# Shaping a minibinder against a LuxR family regulator

The target is a LuxR family transcriptional regulator from Spongiactinospora, possibly just one domain of it. Its binding site combines an exposed strand, aromatic side chains and arginine-bearing loops.

Target sequence: MDPFMPPYQPRTPSEIIATANRLVAAVTALGLRGVALNEDHGRALVSVCHGLVAVVDKDGIWWHSPRRLRPGIPLYVHRCTVQRAAEDLVSDHALLNPGPRTPVEVRHAAAPL

Starting 68-residue binder: MEPIRMSLKELKRLMKKLGGESILDAFLRKPPNAFVASELEIDDDYIVEIINDGSGYYNVVLYPRKRQ

Folding the sequences together gives this model.
Amino acid sequence: MDPFMPPYQPRTPSEIIATANRLVAAVTALGLRGVALNEDHGRALVSVCHGLVAVVDKDGIWWHSPRRLRPGIPLYVHRCTVQRAAEDLVSDHALLNPGPRTPVEVRHAAAPL
Amino acid sequence: MEPIRMSLKELKRLMKKLGGESILDAFLRKPPNAFVASELEIDDDYIVEIINDGSGYYNVVLYPRKRQ
Repeated sequence: MDPFMPPYQPRTPSEIIATANRLVAAVTALGLRGVALNEDHGRALVSVCHGLVAVVDKDGIWWHSPRRLRPGIPLYVHRCTVQRAAEDLVSDHALLNPGPRTPVEVRHAAAPL
Repeated sequence: MEPIRMSLKELKRLMKKLGGESILDAFLRKPPNAFVASELEIDDDYIVEIINDGSGYYNVVLYPRKRQ
């Protein structure tokens, strides 16, 4: 608790939904498709892809990342802002879906055109 | 960047000083709550990496948020 800051103010239910909609928009703007939003009793679930679901609640944006800080131990991530979460979710999406190996590194022959 | 091994009480004290106690409390309620690591962002200023290896202690690394 920081006496010089306003007390931490958790997000209201409407702010949670607004944050989740902005997160969907942000990851979509970064190139992801098929991202879904579902409400779950005071939280919002943003399904980025199979195995990657961000939970927006009063305390922030949370998800289980495919990255590992230590082998064999799953990693849970928290981010404060939509922009940061979107960037890191897109990065994690790429780890889970190298199939678009598409593009840039393997068969992105069209780029230098 | 060496981890510091700390008890739950010490971890709560650190997070309180950083302004992240509510975030730590939210993390601790989420299953699974053992054999799990976290990257907790605090007020855009810090990232706290926490490894719970089930021993009753936590291995903690604190990074200032990287800025240019």

The structures here are computed, so read every effect on binding as a prediction rather than a measurement.

Initially, the binder's second strand pairs with the target's backbone from Pro74 to His78, while its second helix rests on target Trp62. Each variant is built from, and compared with, the best design so far.

## 1. I23V and F35E

Problem: What follows from I23V in the second helix and F35E in a loop?

Solution: The predicted loss of affinity is large. The binder shifts, and its shortened residue 23 leaves target Trp62 and His78 for Tyr8. Binder Glu35 forms a salt bridge with target Arg70, but binder Glu39 loses its bridge to Arg67.

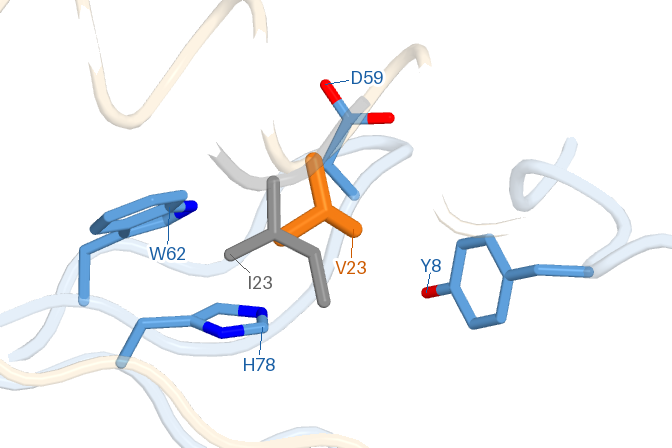
I23V with target Tyr8, Trp62 and His78, showing the old side chain in gray, the new in orange and target residues in blue. Throughout, dashed lines are the polar contacts of just the one model drawn; the text goes by what most predictions agree on, which may be fewer bonds.

## 2. D43P

Problem: How does the loop mutation D43P fare?

Solution: It is predicted to weaken binding. Binder Asp43 only grazes the target, whereas proline packs against target Tyr8 and Cys80. The contacts do not explain the loss, though proline may constrain the loop unfavorably.

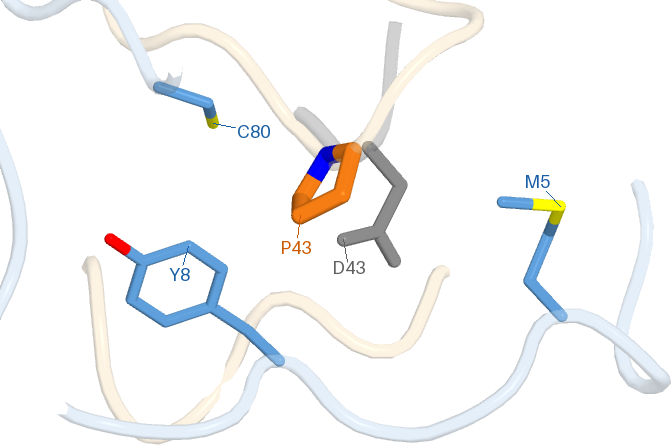
D43P with target Met5, Tyr8 and Cys80.

## 3. A26I and V36Y

Problem: What about A26I in the second helix with V36Y in the second strand?

Solution: The pair is expected to reduce affinity. Binder Tyr36 meets target Tyr76, but Ile26 lacks alanine's contact with target Trp62. The binder moves and its Glu41 loses backbone bonding to target His78, suggesting that added bulk disturbs strand pairing.

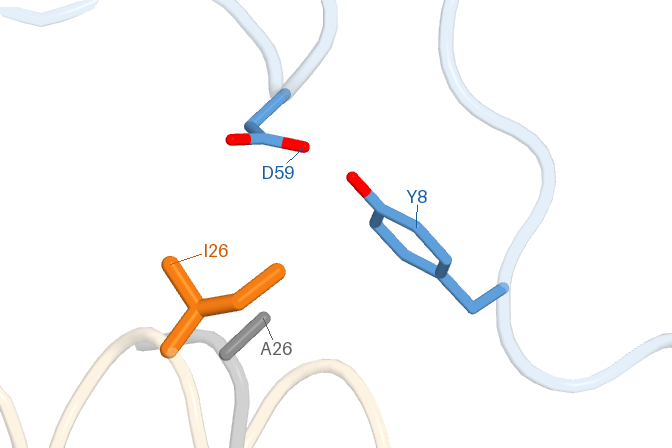
A26I with target Tyr8 and Asp59, the old binder overlaid on the new pose.

## 4. I23V, V36Y and A37T

Problem: What happens when I23V and V36Y join the strand mutation A37T?

Solution: Binding is predicted to weaken sharply. No reliable bound arrangement emerges, so new contacts cannot be read and no single mutation can be blamed.

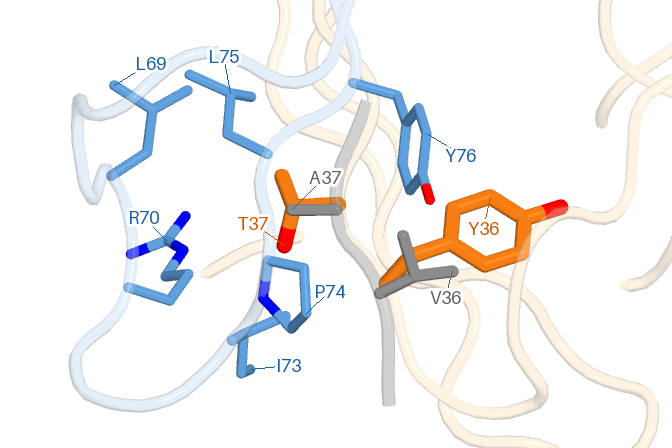
A37T and V36Y with target Pro74, Leu75 and Tyr76.

## 5. E2P and N59D

Problem: How do E2P near the N-terminus and N59D in the fourth strand affect binding?

Solution: They give a predicted gain, and both carry forward. Binder Asn59 only brushes target Arg70, while aspartate forms a salt bridge with it. Binder residue 2 makes no lasting contact either way, so charge pairing is the likelier cause, though it is not tested alone.

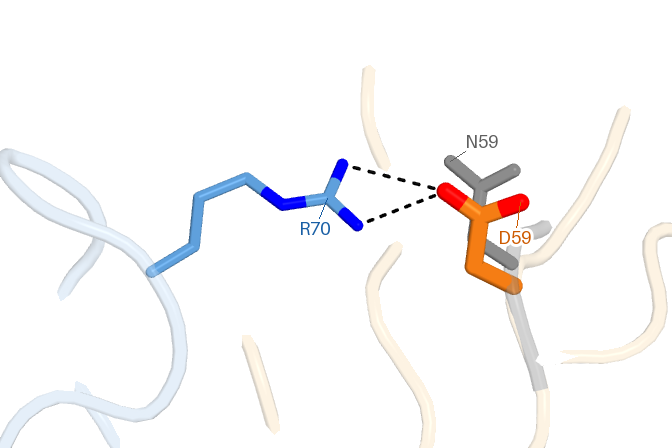
N59D with target Arg70.

## 6. F27L, F35A and I51L

Problem: What do F27L, F35A and I51L do across helix, loop and sheet?

Solution: They are expected to reduce affinity greatly. Binder Leu27 keeps target Trp62 but trades Tyr76 for His78, and Leu51 moves from target Arg70 to Leu69. Binder Ala35 takes up backbone bonds to target Pro74 and Tyr76, suggesting that the strand pairing slips.

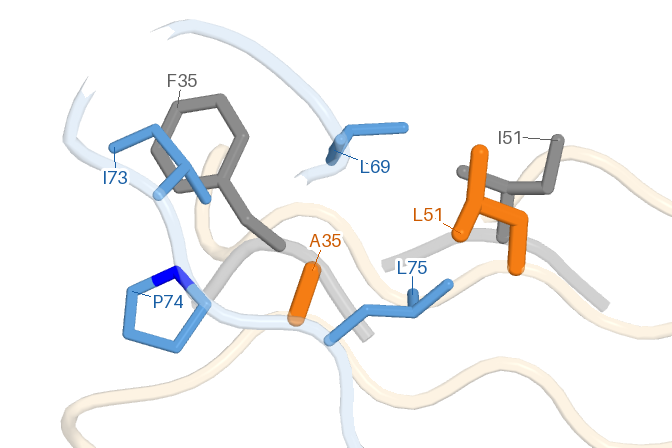
F35A and I51L with target Leu69, Ile73 and Pro74, the old binder overlaid on the new pose.

## 7. K16Q and E49G

Problem: What comes of K16Q in the first helix and E49G in the third strand?

Solution: Predicted affinity is essentially unchanged, and neither is kept. Binder residue 16 has no stable contact. Gly49 gives up most packing on target Leu69, but binder Ala37 and Ile51 now touch that leucine, perhaps compensating.

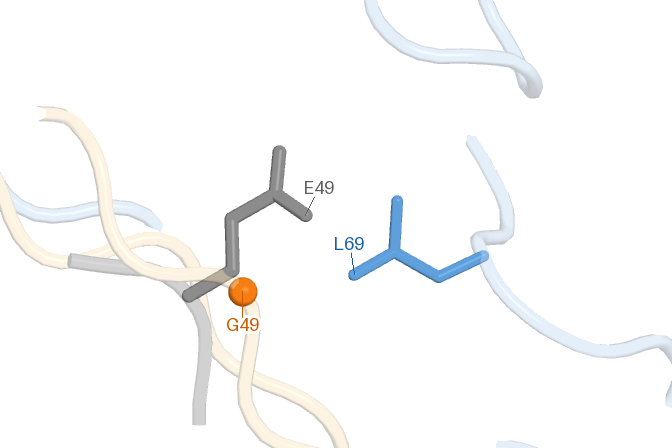
E49G with target Leu69.

## 8. P31F, F35I and K66R

Problem: How does the loop trio P31F, F35I and K66R perform?

Solution: It is expected to enhance affinity, and all three are kept. Binder Phe31 reaches target Tyr76, which proline did not, and Ile35 packs on target Ile73, which phenylalanine only skimmed. Binder residue 66 remains without steady contact. Better hydrophobic fit plausibly explains the shared gain.

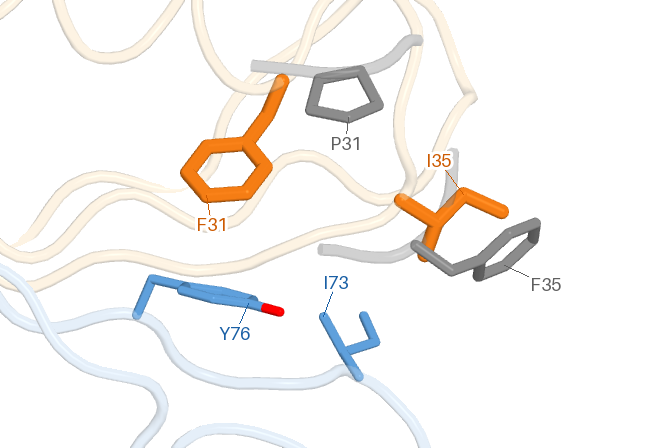
F35I and P31F with target Ile73 and Tyr76.

## 9. A37W, E39K and R65Q

Problem: What results from A37W and E39K in the second strand, plus R65Q in a loop?

Solution: The result is a large predicted loss. Binder Lys39 replaces glutamate's salt bridges to target Arg67 and Arg79 with a like charge near Arg67. Binder Trp37 spreads over target Arg68, Leu69 and Leu75. Gln65 removes a positive charge near target Arg84, but any benefit is outweighed.

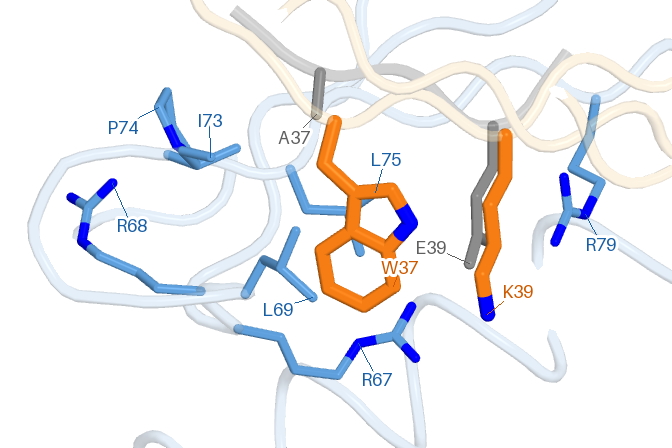
E39K and A37W with target Arg67, Leu69, Leu75 and Arg79.

## 10. A37Y

Problem: What does A37Y do alone?

Solution: It is predicted to weaken binding greatly. Binder Tyr37 keeps alanine's backbone bonds and adds packing on target Leu69, yet its neighbors Ser38 and Glu39 lose hydrogen bonds to target Tyr76 and Arg79. A large ring probably crowds the paired strands.

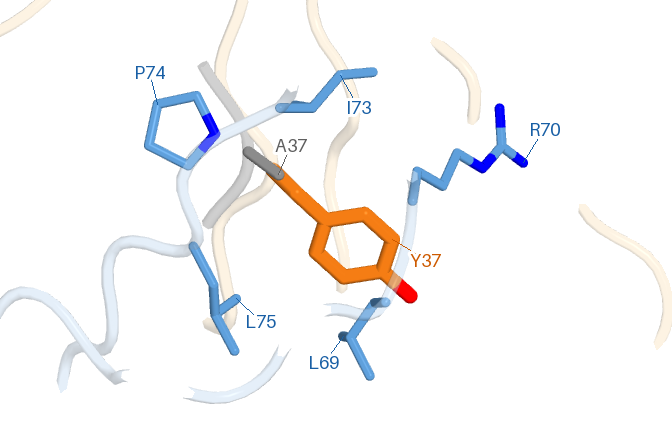
A37Y with target Leu69, Pro74 and Leu75.

## 11. L18Y and I23L

Problem: How do the helix mutations L18Y and I23L fare?

Solution: Expected affinity falls steeply. Binder residue 18 has no stable contact, while Leu23 leaves target His78 for Tyr8. The binder shifts, and its Ala26 loses target Asp59 and Trp62. Valine behaved similarly, hinting that isoleucine's shape seats the helix, although position 23 never changes alone.

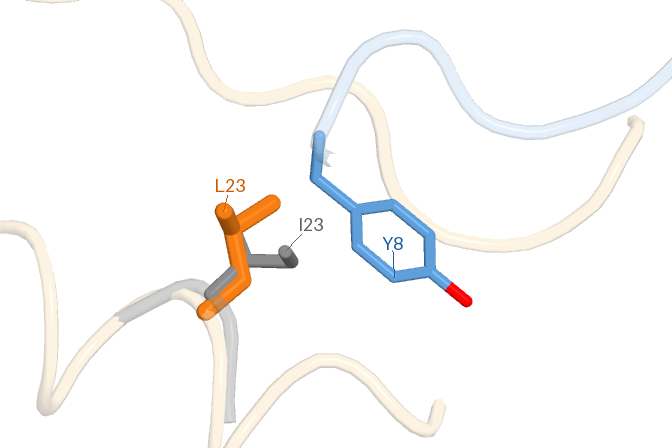
I23L with target Tyr8, the old binder overlaid on the new pose.

## 12. A26G and R65Y

Problem: What is the effect of A26G with R65Y?

Solution: This variant brings a predicted loss. Binder Tyr65 packs on target Arg84 in place of a repelling charge, but Gly26 nearly loses touch with target Asp59 and Trp62. Removing alanine's methyl group may cost both packing and helix stability.

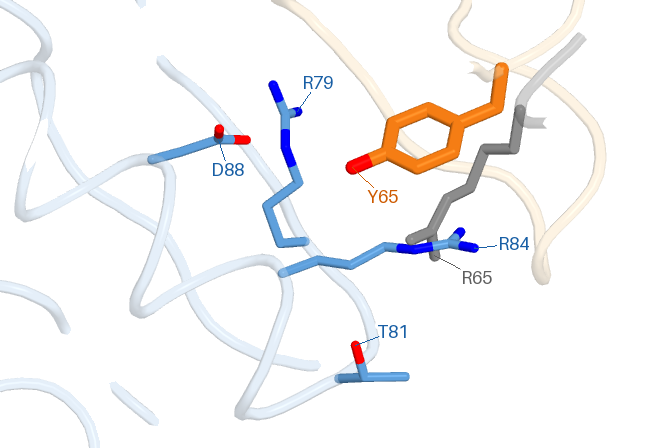
R65Y with target Arg79, Thr81 and Arg84.

## 13. D53W

Problem: What does D53W, in a binder loop, change?

Solution: It is expected to reduce affinity. Tryptophan packs on target Arg70 and Ile73, but the salt bridges from binder Asp53 and Asp59 to Arg70 disappear. That arginine appears better served by negative charge than by a ring.

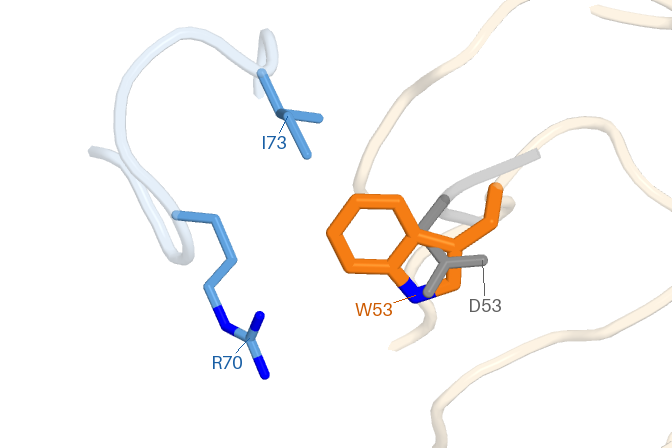
D53W with target Arg70 and Ile73.

## 14. E39D

Problem: How does E39D, which shortens a side chain but keeps its charge, affect binding?

Solution: Binding is predicted to weaken substantially. Binder Asp39 pairs with target Arg84 instead of Arg67 and Arg79, and loses its backbone bond to target Tyr76. Glutamate's reach seems to matter as well as its charge.

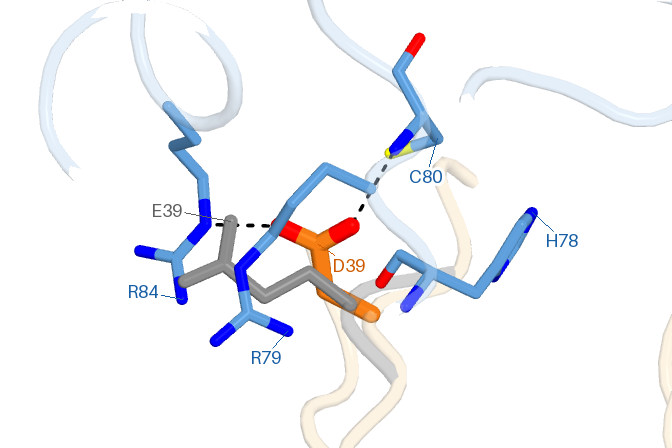
E39D with target His78, Arg79 and Arg84, the old binder overlaid on the new pose.

## 15. S38A

Problem: What follows from S38A in the second strand?

Solution: It yields a predicted gain and is kept. Binder Ser38 hydrogen-bonds to the backbone of target Tyr76, whereas alanine only lightly touches Leu69, Leu75 and Tyr76. The contacts offer no clear explanation; perhaps the hydroxyl's bond does not repay the cost of shedding water.

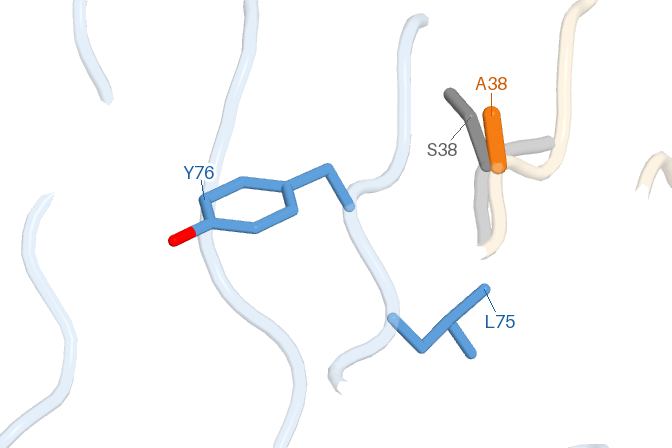
S38A with target Leu75 and Tyr76.

## 16. F31Q and D59E

Problem: What about F31Q together with D59E?

Solution: Predicted binding holds about level, and neither is adopted. Binder Gln31 still packs on target Tyr76, and Glu59 still bridges to target Arg70. These contacts apparently tolerate more than one side chain.

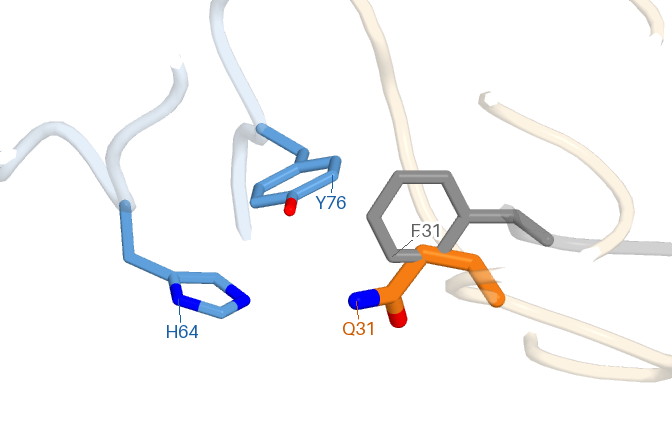
F31Q with target His64 and Tyr76.

## 17. S22G, F31P and V36S

Problem: How do S22G, F31P and V36S act together?

Solution: They produce a large predicted loss. Binder Gly22 drops a faint contact with target Tyr8, and Pro31 loses target Tyr76. Binder Ser36 still touches that tyrosine but is less hydrophobic than valine. Poorer coverage of the ring may contribute.

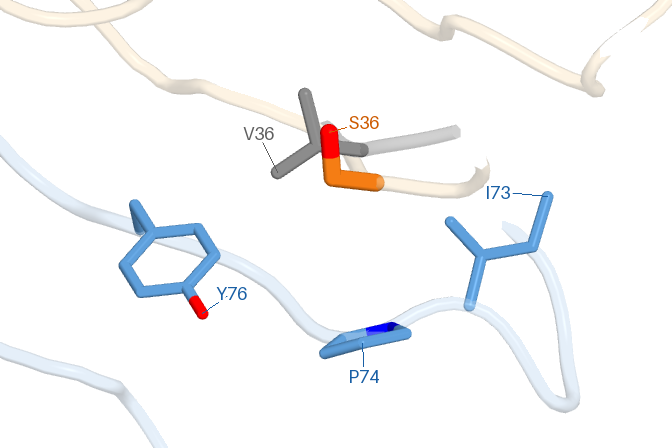
V36S with target Ile73, Pro74 and Tyr76.

## What this target wants

The best design overall is variant 15, carrying E2P, P31F, F35I, S38A, N59D and K66R. It is predicted to bind far better than the starting design, with a confidently modeled interface.

Final sequence: MPPIRMSLKELKRLMKKLGGESILDAFLRKFPNAIVAAELEIDDDYIVEIINDGSGYYDVVLYPRRRQ

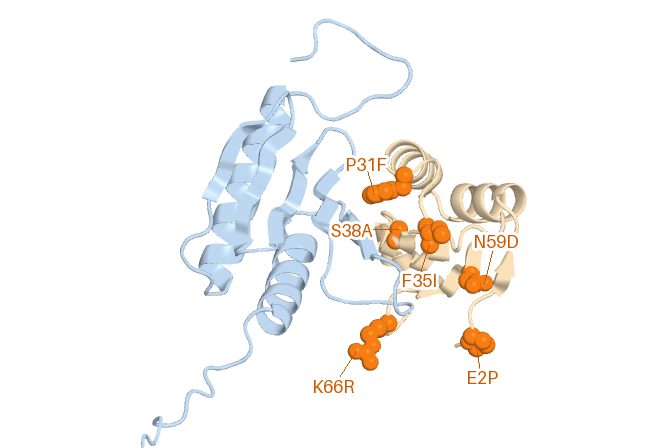
The final complex, with the target in pale blue, the binder in pale orange and side chains that differ from the start as orange spheres.

The predictions favor a binder strand whose Ala37, Glu39 and Glu41 pair with the target's backbone, with small side chains at 37 and 38. They favor acids facing the target's arginines: glutamate specifically at binder position 39 for Arg67 and Arg79, and Asp53 plus either acid at 59 for Arg70.

Around this strand, the favored designs place binder Ile23 on target His78, Ala26 and Phe27 on target Trp62, and Ile35 on target Ile73. Binder Val36 and a side chain with enough reach at 31 cover target Tyr76. Much of this packing evidence comes from combined mutations.

The predictions argue against large rings at binder positions 37 and 53, proline at 43, shortening or reversing the charge at 39, and changes that displace the second helix or the paired strand.